A binder for this site had to cover aromatic side chains on strands and loops while also accommodating the hydroxyls, charges and backbone groups between them. Burying the rings is generally favorable, but burying a polar group without a partner carries a cost. The target was a DUF35 domain-containing protein from a Deltaproteobacteria bacterium, and the binder was a 92-residue helical minibinder.

Target sequence: MTGDRPEGDEPPAPEPVADRYYRGVISRVYYGSDSGTLRSEATGREYRFKFPFVEIVGPIPRVDGLREGMAVGFDLGWTSKGIRVTLIRVYD

Starting binder sequence: MSFEEARRLLSPPLREIFRKLEELYREVRRLLGEDFDDYEEVMAFLRRWIRLNREVREMEEEVPSEELEIIQEHFIATSSLLEELVEKVRSR

All structures and outcomes described here came from computational modelling and remain unverified predictions. The starting binder met the target with helices 3 and 4. Each step was built on, and compared with, the best design so far, called the parent sequence.

With E61D+I76K, the modelled complex seemed just as tightly bound, and the parent sequence stayed. Binder position 61 on helix 3 had no stable contact as either acid. On helix 4, Lys76 lay against the target's Trp78, Thr79 and Ser80, as Ile76 had. The long hydrocarbon stem of lysine could probably stand in for isoleucine there.

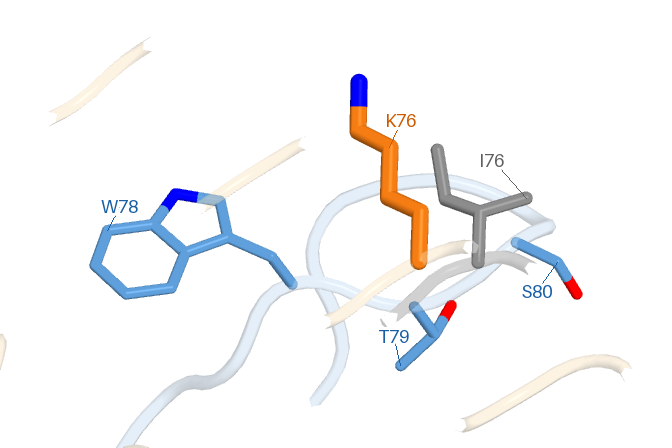
I76K is shown with target Trp78, Thr79 and Ser80, with the old side chain in gray, the new one in orange and target residues in blue. Only one of the repeated predictions is pictured each time, with dashes for its possible hydrogen bonds; a bond that most other predictions lack is treated as absent in the text.

With I50Y applied, predicted binding was reduced, and the substitution was dropped. Ile50 on helix 3 had rested on the target's Thr86. Tyrosine kept that contact, reached Phe53 and Glu55, and hydrogen bonded to the backbone of Pro52 and Phe53. However, the binder's Asn53 lost its hydrogen bond to the target's Trp78 backbone, and the binder's Trp49 shifted from target Thr79 to Gly77. The larger ring apparently gained its contacts by disturbing those of its neighbors.

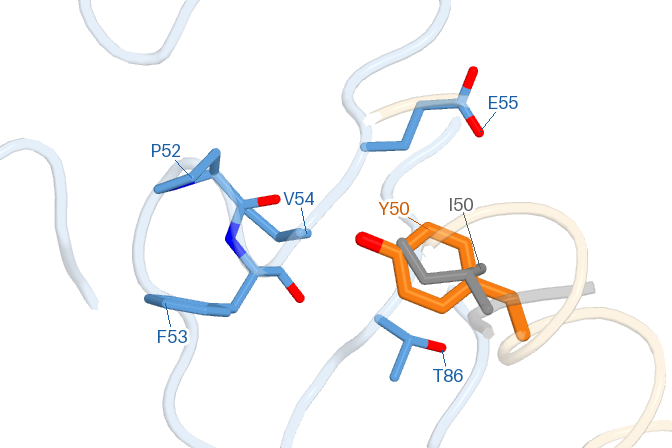
I50Y is shown with target Pro52, Phe53, Glu55 and Thr86.

Due to I50L+R90H, the computed interaction was undermined, so neither substitution was kept. Leu50 touched the target's Glu55 as well as Thr86, while the binder's Arg47 lost contact with Glu55. On helix 4, His90 gave up the faint contact that arginine had made with target Phe51 and Pro52. Position 50 may have suited isoleucine's shape, but the two effects could not be separated.

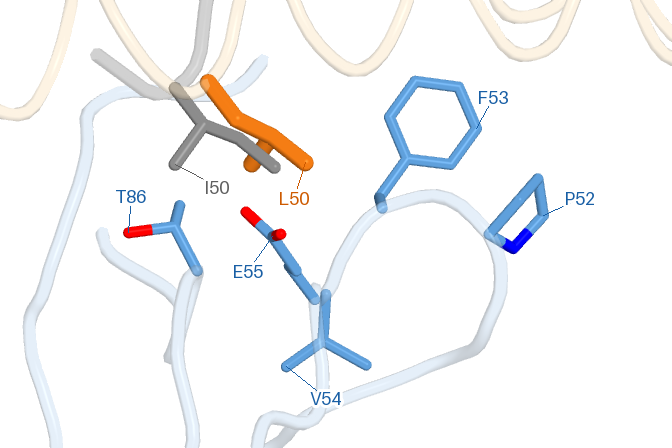
I50L is shown with target Phe53, Val54, Glu55 and Thr86.

The R54I+F75H variant was predicted to be a worse binder than the parent sequence and was discarded. Arg54 on helix 3 had lain against the target's Tyr21 and formed a salt bridge with Asp75, whereas isoleucine simply touched Asp75 and Leu87. On helix 4, Phe75 had packed against the target's Trp78, which the smaller, more polar histidine only grazed. Either substitution could have been responsible.

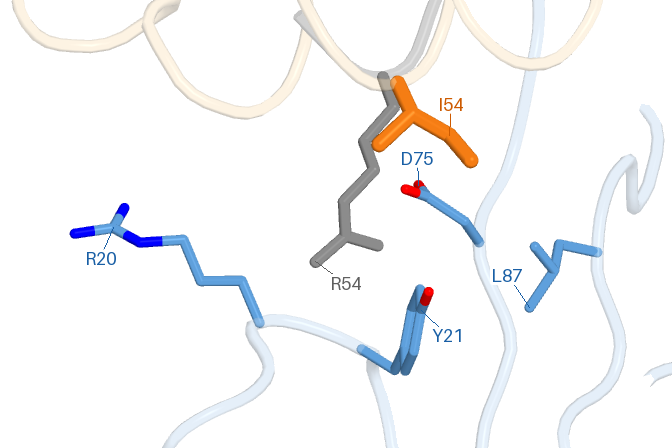
R54I is shown with target Arg20, Tyr21, Asp75 and Leu87.

With E62A, the complex seemed just as tightly bound in the model, and the parent sequence was retained. Neither glutamate nor alanine at this helix 3 position made lasting contact with the target, so removing the charge probably left the interface alone.

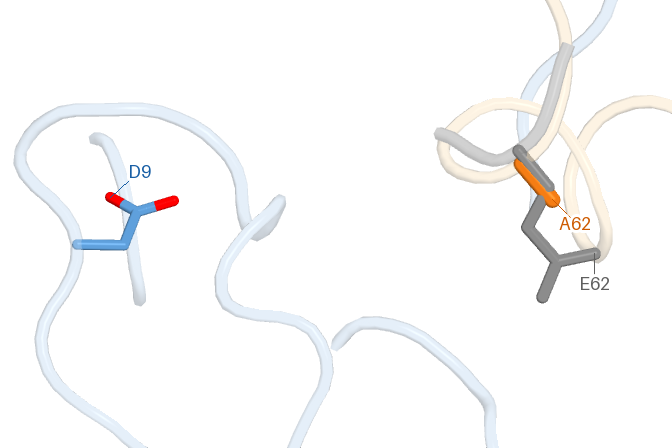
E62A is shown with target Asp9.

With I76L applied, expected binding was reduced, and isoleucine stayed. The binder's Leu76 still met the target's Trp78 and Thr79 but no longer reached Ser80. Both isoleucine and lysine had covered that whole stretch, which suggested that shape and reach mattered more here than hydrophobicity alone.

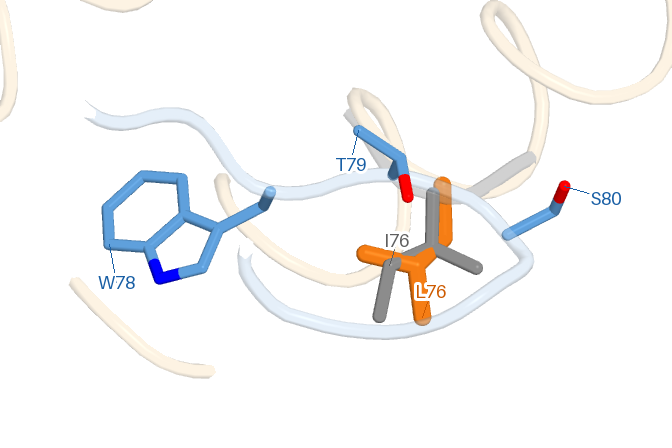
I76L is shown with target Trp78, Thr79 and Ser80.

Due to L46I, the predicted interaction was reinforced, and the variant became the parent sequence. This helix 3 residue sat against the target's Pro52 and Phe53 both before and after, so the contacts did not explain the gain. Branching closer to the backbone may have given a snugger fit against the two rings.

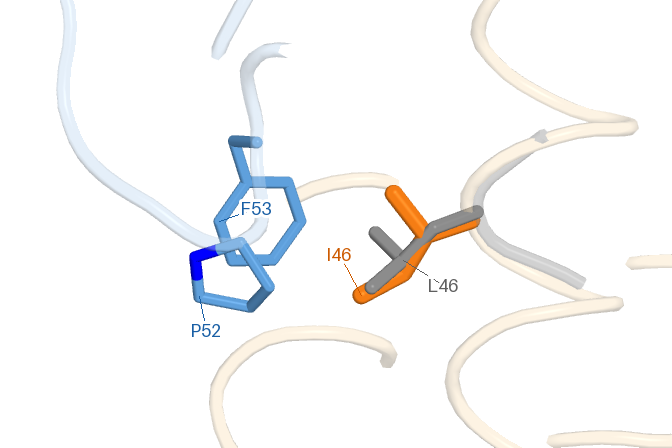
L46I is shown with target Pro52 and Phe53.

The S79H variant was computed to be a better binder than the parent sequence and replaced it. The binder's Ser79 on helix 4 had touched the target's Thr79 and hydrogen bonded to the Ser80 backbone. Histidine preserved this, added a hydrogen bond to the Ser80 side chain and reached the target's Phe53. A longer polar side chain plausibly made fuller use of the hydroxyl-bearing loop.

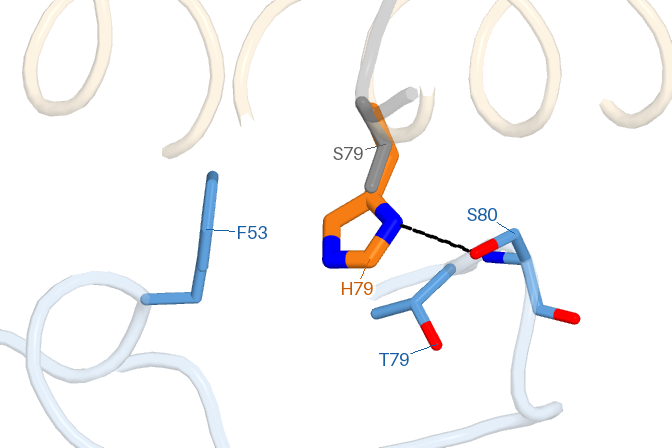
S79H is shown with target Phe53, Thr79 and Ser80.

With N53Q+Q72A, the modelled complex seemed more tightly bound, and both substitutions were carried forward. Like asparagine, Gln53 on helix 3 lay on the target's Gly77 and hydrogen bonded to the Trp78 backbone, but it also packed against Trp78. Ala72 on helix 4 still touched that tryptophan, while the binder's Trp49 no longer did. Lengthening one side chain and trimming the other may have seated the indole better, although neither was tested alone.

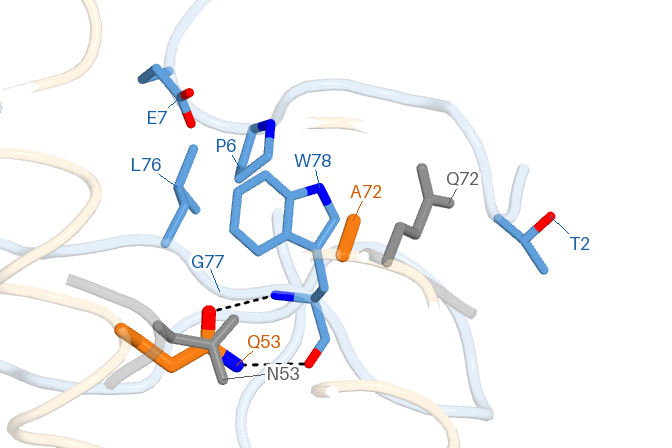
N53Q+Q72A is shown with target Leu76, Gly77 and Trp78.

With R54E applied, predicted binding was maintained, and the parent sequence was left as it was. The binder lost arginine's contact with target Tyr21, and the salt bridge to Asp75 gave way to two negative charges close together. The contacts did not account for this tolerance, but the bridge apparently contributed little in this background.

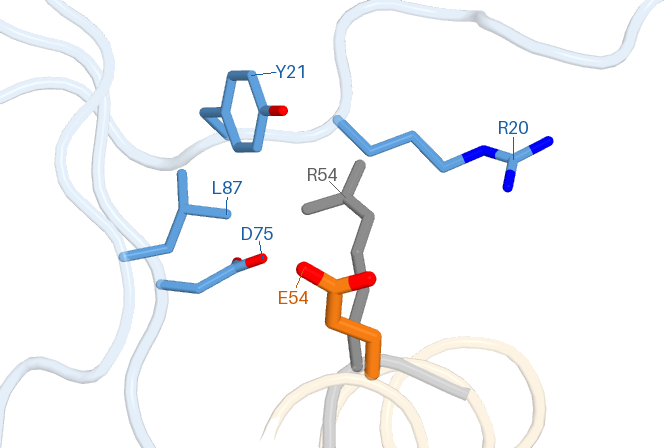
R54E is shown with target Arg20, Tyr21, Asp75 and Leu87.

Under V86I, the computed interaction was undisturbed, and valine was retained. Val86 on helix 4 had touched the target's Pro52 and Phe53, whereas isoleucine made no persistent contact. The binder's Met43 picked up target Phe51, which may have offset the loss.

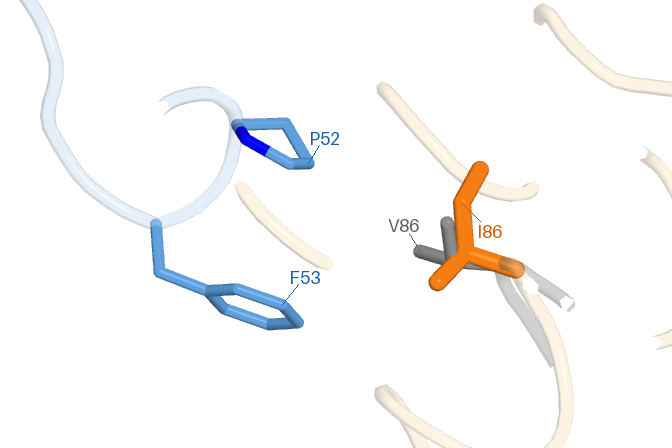
V86I is shown with target Pro52 and Phe53.

The E60L+F75K variant was expected to be a worse binder than the parent sequence and was set aside. Position 60 on helix 3 only brushed the target's Tyr22 as either residue. The binder's Lys75 remained against target Trp78, and its Ile50 gained contact with target Leu87. As with histidine earlier, replacing Phe75 coincided with a decline, suggesting that the indole preferred a nonpolar ring beside it. Both cases included a second substitution, however.

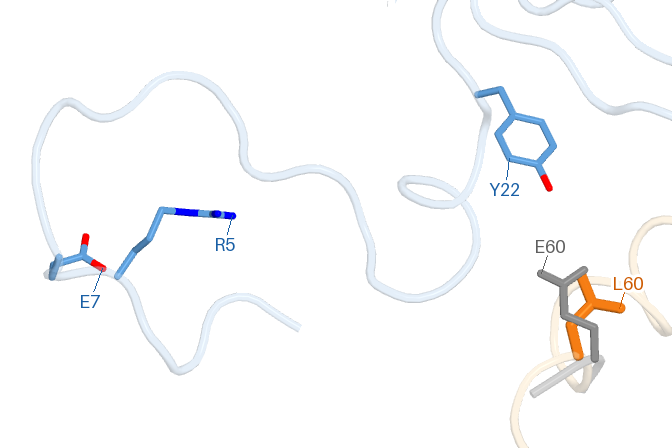
E60L is shown with target Arg5, Glu7 and Tyr22.

With H79N, the complex seemed just as tightly bound in the prediction, and histidine stayed. Asn79 kept the contact with target Thr79 and the hydrogen bonds to the backbone and side chain of Ser80. Both it and the binder's Val86 lost touch with target Phe53. The earlier gain over serine therefore probably owed more to hydrogen bonding than to ring packing.

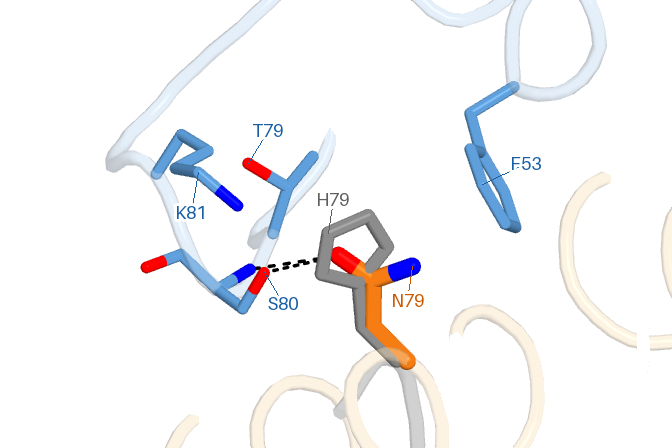
H79N is shown with target Phe53, Thr79, Ser80 and Lys81.

With E61Q applied, modelled binding was maintained, and the substitution was not adopted. Like glutamate and aspartate, glutamine at binder position 61 found no regular partner on the target, so charge there appeared unimportant.

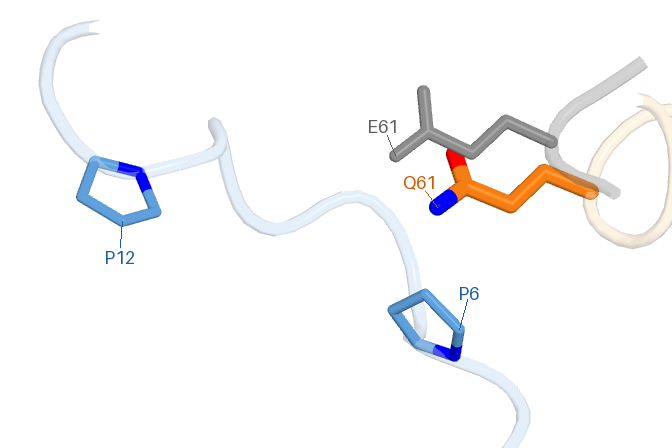
E61Q is shown with target Pro6 and Pro12.

Under Y39F, the predicted interaction was undisturbed, and the parent sequence stood. Tyr39 on helix 3 had only skimmed the target's Phe51. Without the hydroxyl, the ring packed against Phe51, as did the binder's Met43. Extra nonpolar contact at this edge of the site seemed to add little.

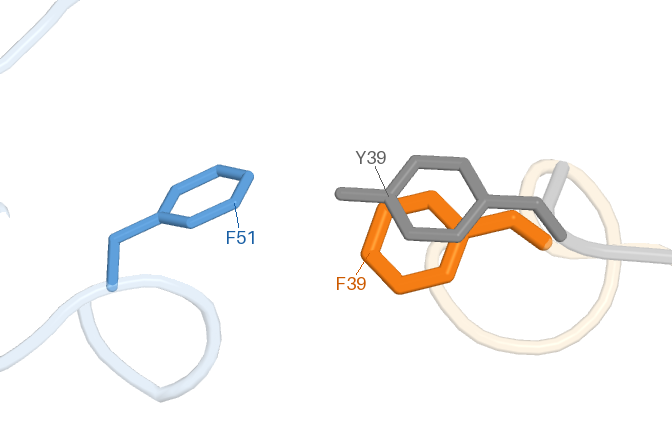
Y39F is shown with target Phe51.

The V86L variant was computed to be about as good a binder as the parent sequence and was not taken forward. The binder's Leu86 held on to target Pro52 but lost Phe53. Together with the isoleucine result, this suggested that the valine's contacts were dispensable and that extra bulk offered no advantage.

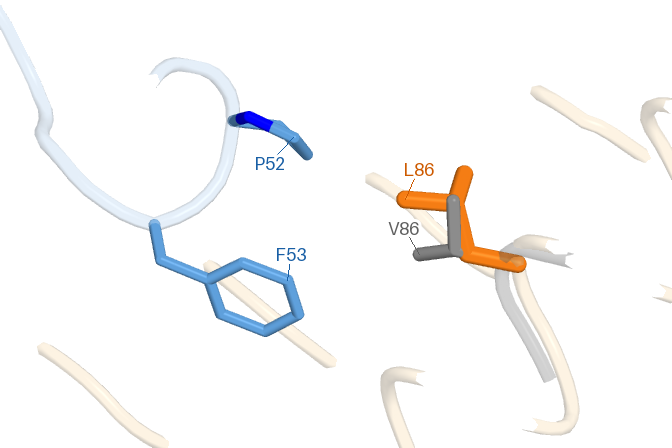
V86L is shown with target Pro52 and Phe53.

With E69R, the modelled complex seemed just as tightly bound, and glutamate was kept. This helix 4 position did not engage the target consistently with either charge, which probably explained why the reversal made no clear difference.

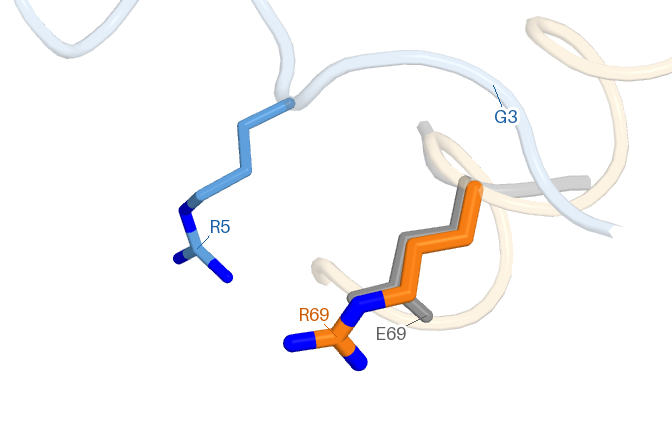
E69R is shown with target Gly3 and Arg5.

With I71V+L82M applied, expected binding was maintained, and the parent sequence was unchanged. On helix 4, shortening Ile71 to valine left only marginal contact with the target's Trp78, while Met82 lay against target Phe53 as leucine had. The binder's Arg51 also lost its salt bridge to target Glu55. These losses were apparently minor, unless the flexible methionine compensated for them.

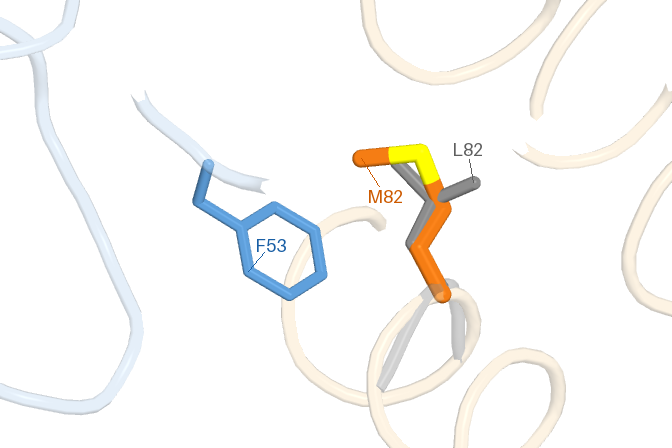
L82M is shown with target Phe53.

Under R54Q, the computed interaction was undisturbed, and arginine stayed. The binder's Gln54 lacked the Tyr21 contact and the salt bridge, only grazing target Asp75 and Leu87, while the binder's Arg57 came to rest against Asp75. As with glutamate, a positive charge at position 54 seemed unnecessary. This pointed to F75H, or to isoleucine in particular, as the likelier cause of the decline with R54I+F75H.

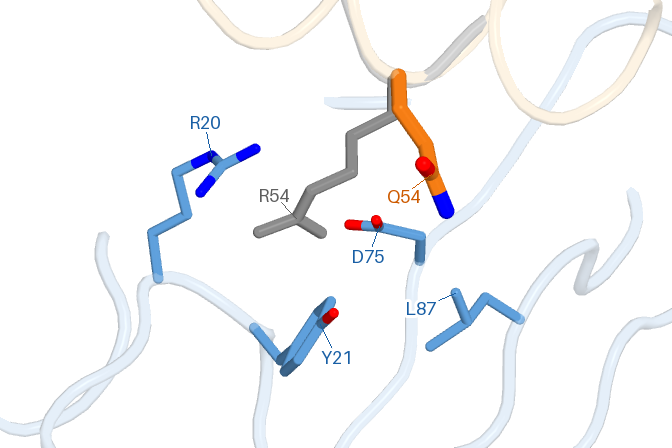
R54Q is shown with target Arg20, Tyr21, Asp75 and Leu87.

The best design overall carried L46I+N53Q+Q72A+S79H. It was predicted to bind far better than the starting design, with a confidently modelled interface.

Final binder sequence: MSFEEARRLLSPPLREIFRKLEELYREVRRLLGEDFDDYEEVMAFIRRWIRLQREVREMEEEVPSEELEIIAEHFIATHSLLEELVEKVRSR

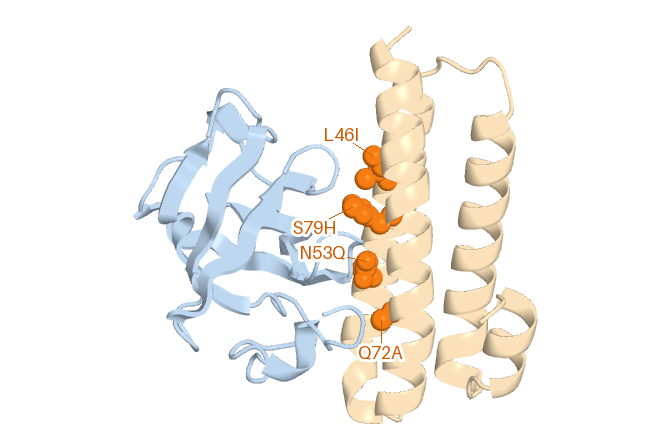
The whole final complex is shown with the target in pale blue, the binder in pale orange and the side chains that differ from the start as orange spheres.

The predictions favored close packing around the target's Trp78 and its Pro52–Phe53 loop, together with polar partners for the Trp78 backbone and Ser80. Around Trp78, the preferred binder combined Gln53 and a small Ala72, supported only as a pair, with an aromatic Phe75. Position 76 did best with a side chain that reached from Trp78 to Ser80, either isoleucine or lysine. Against Pro52 and Phe53, isoleucine was favored over leucine at binder position 46, and a compact Ile50 suited the target's Thr86. Binder position 79 called for histidine or asparagine, each able to hydrogen bond to both the backbone and side chain of Ser80.

The models argued against tyrosine at binder position 50 and leucine at 76. Less firmly, because these came in pairs of substitutions, they also disfavored leucine at 50 and histidine or lysine at 75. Preserving the Arg54 salt bridge, adding nonpolar contact at 39, enlarging 86 or altering charge at 61, 62 and 69 brought no clear predicted benefit.